Antibody Fv substitutions against a putative Methanosarcinaceae redox protein

The starting Fv covered a mostly helical surface, with an adjoining loop, on a putative redox protein from Methanosarcinaceae, annotated as a regulator of disulfide bond formation. All structures and binding effects here came from computation, not measurement.

Target, possibly a single domain: MRGQTCPVPLVECRKALRKASPGDEVVVIGTHPASKKEIPMACESLGLDVLAVEEKGDEWKIRIRR

Starting Fv: VH: QVQLVQSGAEVKKPGSSVKVSCKASGGSISNNGISWVRQAPGQGLEWMGWINADFDIENYAQKFQGRVIITADESSNTAYMELNSLKSEDTAVYYCAKTEYTFVYDSDGYNYRESIIWGQGTMVTVSS VL: DIVLTQTPLSLPVSLGDQASISCRSSQSLVNSYYSNQFHWYLQKPGQSPKLLIYKISNRASGVPDRFSGSGSGTDFTLKISRVEAEDLGVYFCSQITRGQRMTFGAGTKLELK

Backbone model:
């Protein structure tokens, strides 16, 4: 199961992760440089795997295992 | 500003269980989760586990897997640690601890600042 | 399985001495997004541990500037430039990794000669 696909600050990423089932992949897409740094840190603090962090033009995409 | 207040000392017999409480004030018991750490007399600190009730995530040290249950009750803002099948070597002070962090700009750029708050400890004595 | 090895385990000093405590991690604390959190605690008799230094070199609130932390990779050091009586106790290094897993060193007792 996948999460949100629009620009998402840390708060919205956490909301998507709460709704996802354990084992699901959540994909977060955004443009804010601060969120690109915050989200992988916050995920690993929770014990979640950050599967990929990619850049595509002025967007970034983060794939997380719930 | 967050404070953690634990339940009082307990004396238990081998084979029984203990449930220690940790009440938060000045913040939520669920935000950033809560850890339990114990210290046997004259010994070092031993991490037991951590729960984040907001995300329904639990991590336990391998040594305690299957014997410890960590829970949180948001309505009372209280976390609990239950240790089953007690032995004399479980005699220890049991601490709850809460990690908090915020994102800030510091000398290393945009990063996070972390703080850790400890409860006062709960002595559990296991003896015949 | 991360192991933290503190040396020395006992450090006798005179007041006014400089003190240095080492802690070695069995694994490097770099190359993750939640970079391994390396901290120092002081525990006085009958008290809970108190955070002294967080993230290698940052002093916790209320900690005097005679305390300093340094290190990188696997080797970390706590220094006290001039030991005072209130500094006596047991010092622990610690590491927090993904999922809030904590590991502690065995402790170093700072005591008077």
């Amino acid at each position: 199961m996948r999460g949100q696909t629009c620009p998402v600050p840390l708060v919205e990423c956490r909301k998507a992760l709460r709704k996802a089932s354990p084992g699901d992949e959540v994909v977060v897409i955004g443009t804010h440089p601060a969120s690109k740094k915050e989200i992988p840190m916050a995920c690993e603090s929770l014990g979640l795997d950050v599967l990929a962090v990619e850049e595509k033009g002025d967007e970034w995409k983060i794939r997380i295992r719930r | 500003q967050v404070q953690l207040v634990q339940s009082g000392a307990e004396v238990k017999k081998p084979g029984s269980s203990v449930k220690v409480s940790c009440k938060a004030s000045g913040g939520s018991i669920s935000n950033n989760g809560i850890s339990w750490v114990r210290q046997a007399p004259g010994q070092g600190l031993e991490w037991m586990g951590w729960i984040n009730a907001d995300f329904d995530i639990e991590n336990y040290a391998q040594k305690f897997q299957g014997r410890v249950i960590i829970t949180a009750d948001e309505s009372s803002n209280t976390a609990y640690m239950e240790l089953n099948s007690l032995k004399s070597e479980d005699t220890a002070v049991y601490y709850c601890a809460k990690t908090e962090y915020t994102f800030v700009y510091d000398s290393d750029g945009y990063n996070y600042r972390e703080s850790i708050i400890w409860g006062q400890g709960t002595m559990v004595t296991v003896s015949s | 399985d991360i192991v933290l090895t503190q040396t020395p385990l006992s450090l006798p000093v005179s007041l006014g001495d400089q003190a240095s405590i080492s802690c070695r991690s069995s694994q490097s604390l770099v190359n993750s997004y939640y970079s391994n959190q390396f901290h120092w605690y002081l525990q006085k008799p009958g008290q809970s541990p108190k955070l002294l230094i967080y993230k290698i070199s940052n002093r916790a609130s209320g900690v005097p500037d005679r305390f300093s932390g340094s290190g990188s990779g696997t080797d970390f050091t706590l220094k006290i430039s001039r030991v005072e009586a209130e500094d006596l106790g047991v010092y622990f290094c610690s590491q927090i990794t993904r999922g809030q897993r904590m590991t502690f060193g065995a402790g170093t007792k700072l005591e008077l000669k």

Numbering runs sequentially along each chain rather than by an antibody scheme. Binder residues are marked VH or VL, and unmarked residues belong to the target. Initially, CDR-H2 lay against R14, L17, R18 and L46, CDR-H3 covered the helix from A34 to M41, and VL met E44, S45 and the loop carrying G47 and D49. Each step modified the incumbent, the best design so far, and was compared with it.

Step 1. VH Y110→N / VL S32→D was predicted to bind more weakly. In CDR-H3, VH Y110 had packed on A34, K37 and E38 and hydrogen-bonded to the last two, whereas the small, polar asparagine made no lasting contact. VL D32 also lost serine's marginal touch on E44. Uncovering the helix probably outweighed new CDR-H2 contacts.

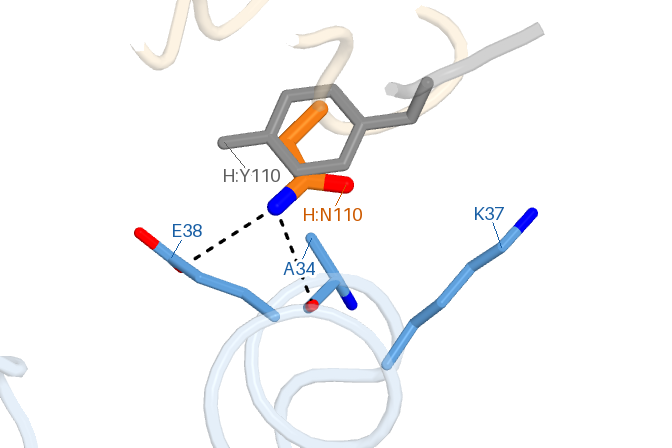
VH Y110→N beside A34, K37 and E38, with the old side chain gray, the new one orange and target residues blue. In every panel, a dashed line is a polar contact in that particular model; the discussion ignores those that don't recur across predictions.

Step 2. With VH Y101→R / VL Y34→F / VL R98→H, predicted affinity fell. VH Y101 had rested on M41, VL Y34 on M41, E44 and S45, and VL R98 had formed a salt bridge with D49. The variant could not be placed reliably, leaving the cause unresolved.

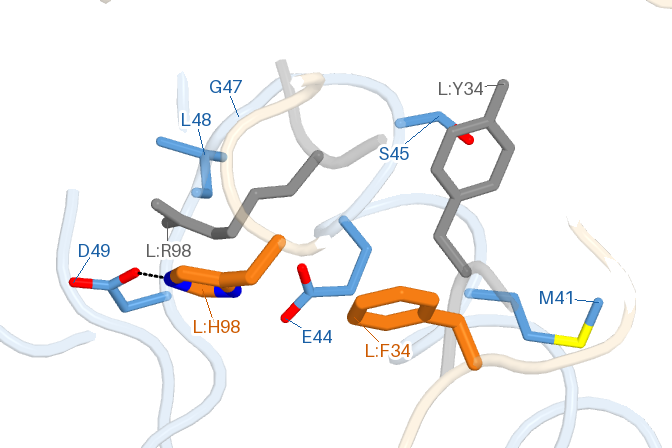
VL Y34→F and VL R98→H near M41, E44, S45 and D49.

Step 3. VH D54→E / VH Y112→Q gave a predicted gain and became the incumbent. In CDR-H2, VH D54 had only grazed R18, but glutamate packed against it and formed salt bridges with both R14 and R18, plausibly thanks to its extra methylene. VH Q112 kept tyrosine's contact with M41. The pose shifted, adding CDR-H2 contacts at L46 and G47, so neither substitution could be credited alone.

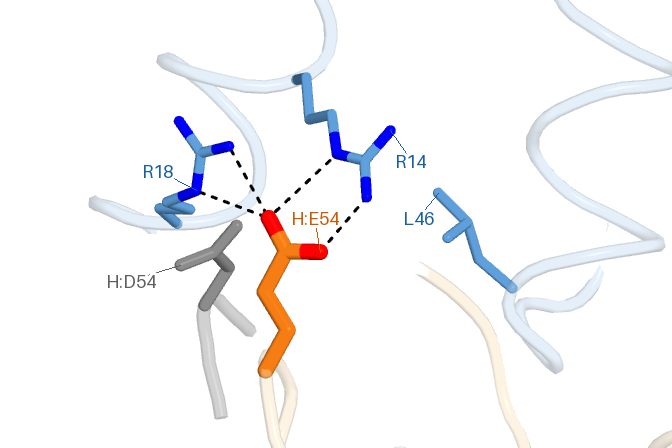
VH D54→E with R14, R18 and L46.

Step 4. VH N31→D / VL R98→N was predicted to be harmless but no better, and the incumbent stayed. VH position 31, in CDR-H1, only brushed R14 with either side chain. VL N98, in CDR-L3, gave up the salt bridge to D49, suggesting that this ion pair was dispensable here.

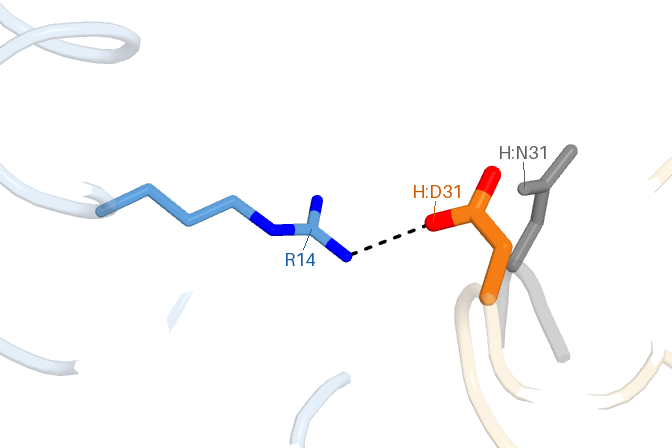
VH N31→D near R14.

Step 5. For VH F55→W / VL Y33→Q, the predicted loss was large. VH F55 had packed among L17, R18, L46 and R66, with a backbone hydrogen bond to R66. In a different pose, tryptophan lay against L10, R14, L17 and L46 and lost that bond, perhaps because the larger ring sat poorly in the original site. VL Q33 touched E44 in place of tyrosine's V50 and V53.

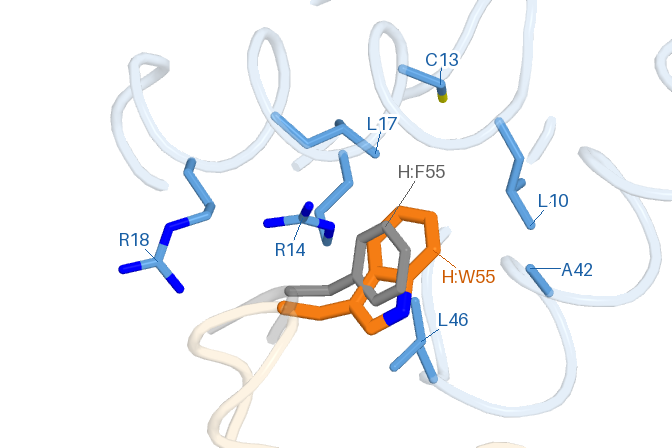
VH F55→W near L10, R14, L17, R18 and L46, with the old binder superposed on the new pose.

Step 6. VH E54→D / VL Y34→H was expected to hurt. Aspartate held the salt bridge to R14 but no longer reached R18, supporting the idea that length mattered as well as charge. VL H34, in CDR-L1, barely met E44, where tyrosine had packed, and may have shared responsibility.

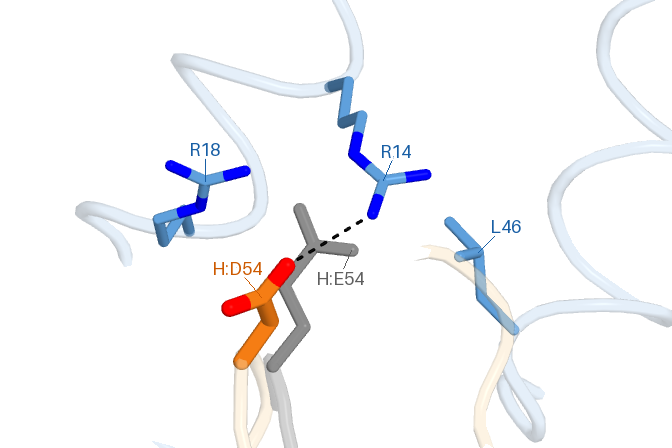
VH E54→D with R14, R18 and L46.

Step 7. VH F55→W / VH Y105→K / VH N111→D was predicted to bind far more weakly. Tryptophan again moved toward L10 and away from R66, and the shifted pose broke the salt bridge between VH E54 and R18 despite new backbone bonds there. VH K105 lost faint contacts with R2 and Q4, and VH D111 lost asparagine's hydrogen bond to K37.

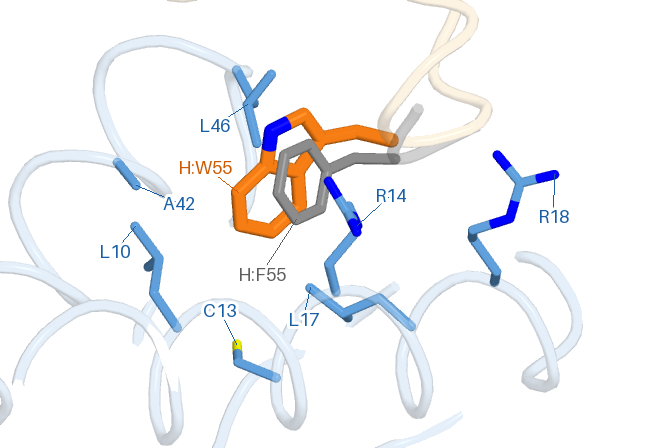
VH F55→W beside L10, R14, L17, R18 and L46, with the earlier binder overlaid on the new pose.

Step 8. Predicted affinity held about level with VH N32→H / VH Y110→V / VL R98→N, which was not adopted. Valine lost tyrosine's hydrogen bonds but, unlike asparagine in step 1, still packed on A34, K37 and E38. VH Y105 picked up a hydrogen bond to E38, possibly compensating. VH H32 stayed peripheral, and VL N98 again released D49.

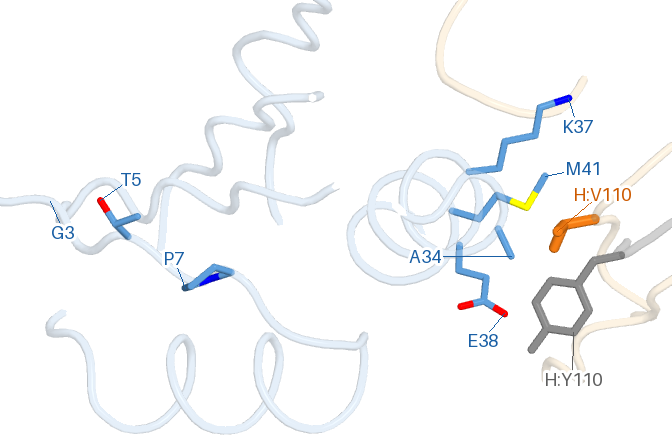
VH Y110→V with P7, A34, K37, E38 and M41.

Step 9. VH I57→M / VL Y34→R / VL R98→K was predicted to be harmful. Methionine preserved packing on G47 and L48, and lysine preserved the salt bridge to D49. The clearest change was at VL R34, which only skimmed E44 and D49, so a complementary charge apparently did not replace the ring's packing on E44.

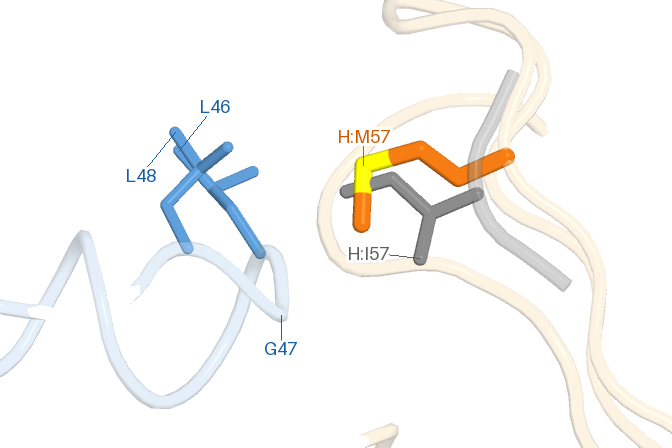
VH I57→M against L46, G47 and L48.

Step 10. VH N31→D / VH Y110→V / VL Q100→K was predicted to bind more tightly and became the incumbent. In CDR-L3, glutamine had hydrogen-bonded to the E44 backbone and packed on S45, while lysine formed a salt bridge with E44 and packed on G47. VH V110 covered A34, K37, E38 and M41, VH Y105 again bonded to E38, and VH D31 made no stable contact. Both VH substitutions had appeared in neutral steps, making lysine the likeliest contributor, though it was never isolated.

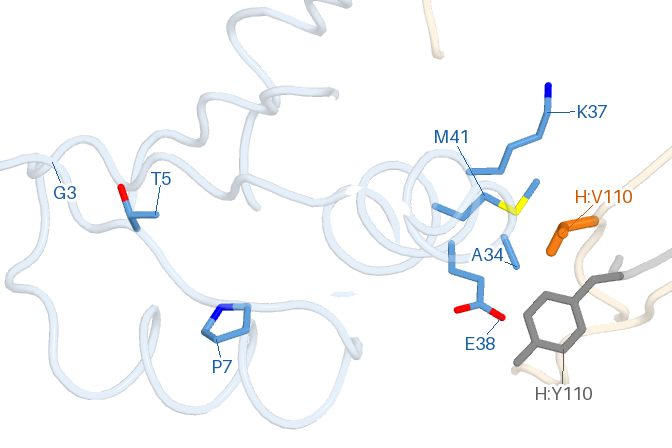
VH Y110→V beside A34, K37, E38 and M41.

Step 11. A predicted loss followed VH N32→H / VH T99→R / VL R98→N. VH R99 formed a salt bridge with E44 where threonine had made no steady contact, VH D31 paired with R14, and VH H32 remained marginal. However, VL N98 lost the bridge to D49, VL K100 left G47, and VH Q112 lost a hydrogen bond to S45. Added ion pairs did not guarantee improvement, and the contacts gave no single cause.

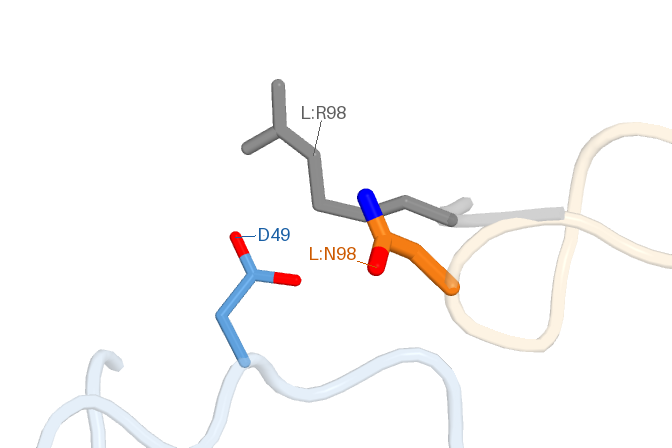
VL R98→N near D49.

Step 12. VH N32→Y / VH N52→F / VL Y33→K sharply lowered predicted affinity. No dependable pose emerged. VH N32 had been peripheral, but VH N52 had hydrogen-bonded to the L46 backbone, which a phenylalanine side chain cannot do, and VL Y33 had packed on E44.

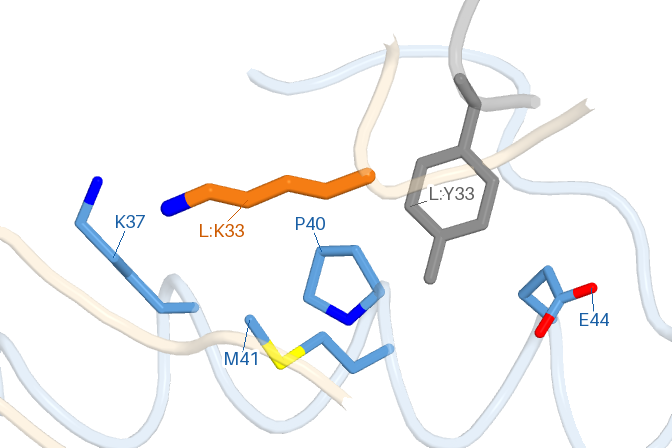
VL Y33→K near K37, P40, M41 and E44, with the variant placed on the earlier design's pose.

Step 13. VH E54→D / VH F55→E / VH I57→H was expected to hurt badly. Its placement was too uncertain to assign contacts. The substitutions shortened the acid serving R14 and R18, put a charge where phenylalanine had met L17, L46 and L48, and made the residue over G47 more polar, any of which could have unsettled CDR-H2.

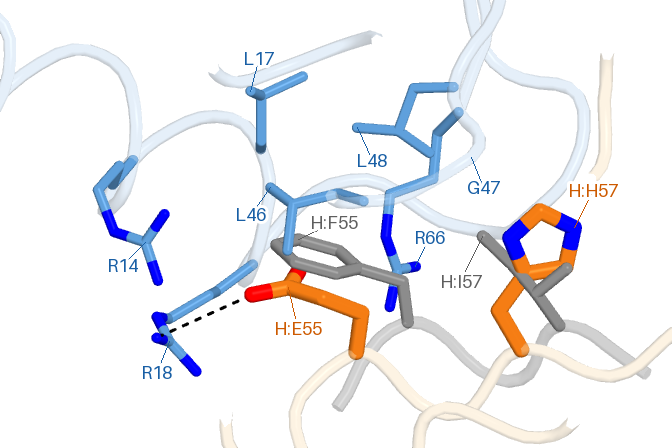
VH F55→E and VH I57→H near L17, R18, L46, G47, L48 and R66.

Step 14. VH R113→K / VL I56→V left predicted affinity essentially unchanged, and the incumbent remained. Both substitutions were conservative, and neither position, in CDR-H3 and CDR-L2 respectively, held a persistent target contact before or after.

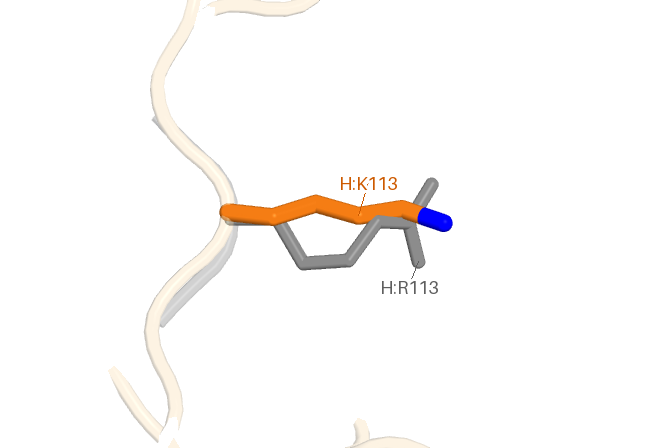
VH R113→K, with no target residue near enough to draw.

Step 15. With VH Y105→F / VL Y33→M / VL K100→G, predicted affinity fell steeply. The variant had no trustworthy pose. It lacked the hydroxyl available to bond with E38, the ring that had packed on E44 and the charge that had paired with E44, and these effects could not be separated.

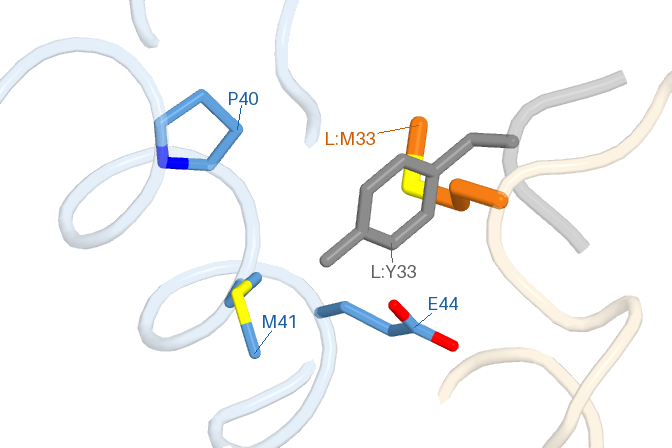
VL Y33→M near P40, M41 and E44.

Step 16. VH F55→W / VH F103→H / VL Y33→H was predicted to be very harmful. This time tryptophan kept the leucine contacts and the backbone bond to R66, but VH E54 lost its salt bridge to R14. The more polar VH H103 lost phenylalanine's packing on L10, E38 and M41, and VL H33 moved from E44 to V50 and A52. VH E114 also came near E44, a probable repulsion.

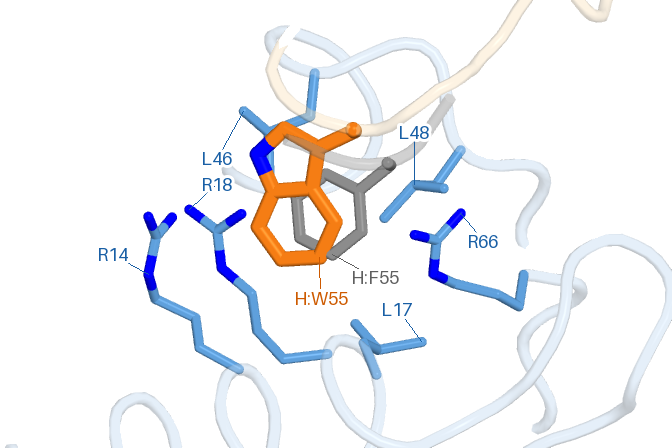
VH F55→W with R14, L17, R18, L46, L48 and R66.

The best design was that of step 10, carrying VH N31→D / VH D54→E / VH Y110→V / VH Y112→Q / VL Q100→K. It was predicted to bind far more tightly than the starting Fv, with moderate confidence in the modelled interface.

Final Fv: VH: QVQLVQSGAEVKKPGSSVKVSCKASGGSISDNGISWVRQAPGQGLEWMGWINAEFDIENYAQKFQGRVIITADESSNTAYMELNSLKSEDTAVYYCAKTEYTFVYDSDGVNQRESIIWGQGTMVTVSS VL: DIVLTQTPLSLPVSLGDQASISCRSSQSLVNSYYSNQFHWYLQKPGQSPKLLIYKISNRASGVPDRFSGSGSGTDFTLKISRVEAEDLGVYFCSQITRGKRMTFGAGTKLELK

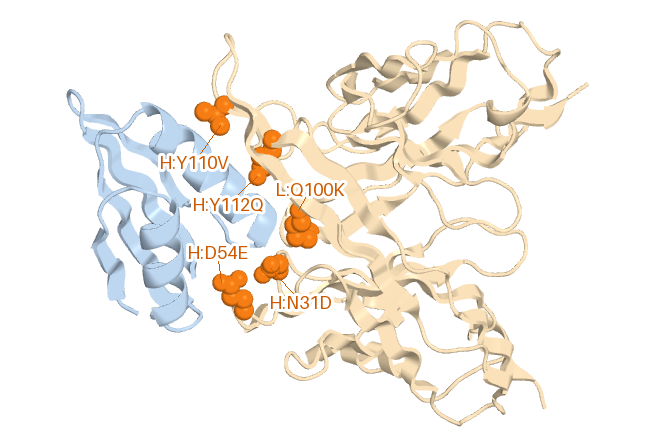
The final complex, with the target pale blue, the binder pale orange and side chains that differ from the start as orange spheres.

The predictions favored a nonpolar core flanked by long, complementary charges, although every step combined substitutions, so individual preferences remained inferences. The patch around L17, L46 and L48 suited VH F55, with VH E54 spanning R14 and R18, VH N52 bonding to the L46 backbone and VH I57 covering G47. The helix around E38 and M41 suited nonpolar packing from VH F103 and VH V110, with VH Y105 supplying a hydrogen bond. E44 was best served by VL K100 alongside the rings of VL Y33 and VL Y34, while the salt bridge from VL R98 to D49 appeared less important.

The predictions argued against tryptophan or glutamate at VH 55, aspartate at VH 54, asparagine at VH 110, histidine at VH 103, and replacing either of those VL tyrosines, even with a residue whose charge complemented E44.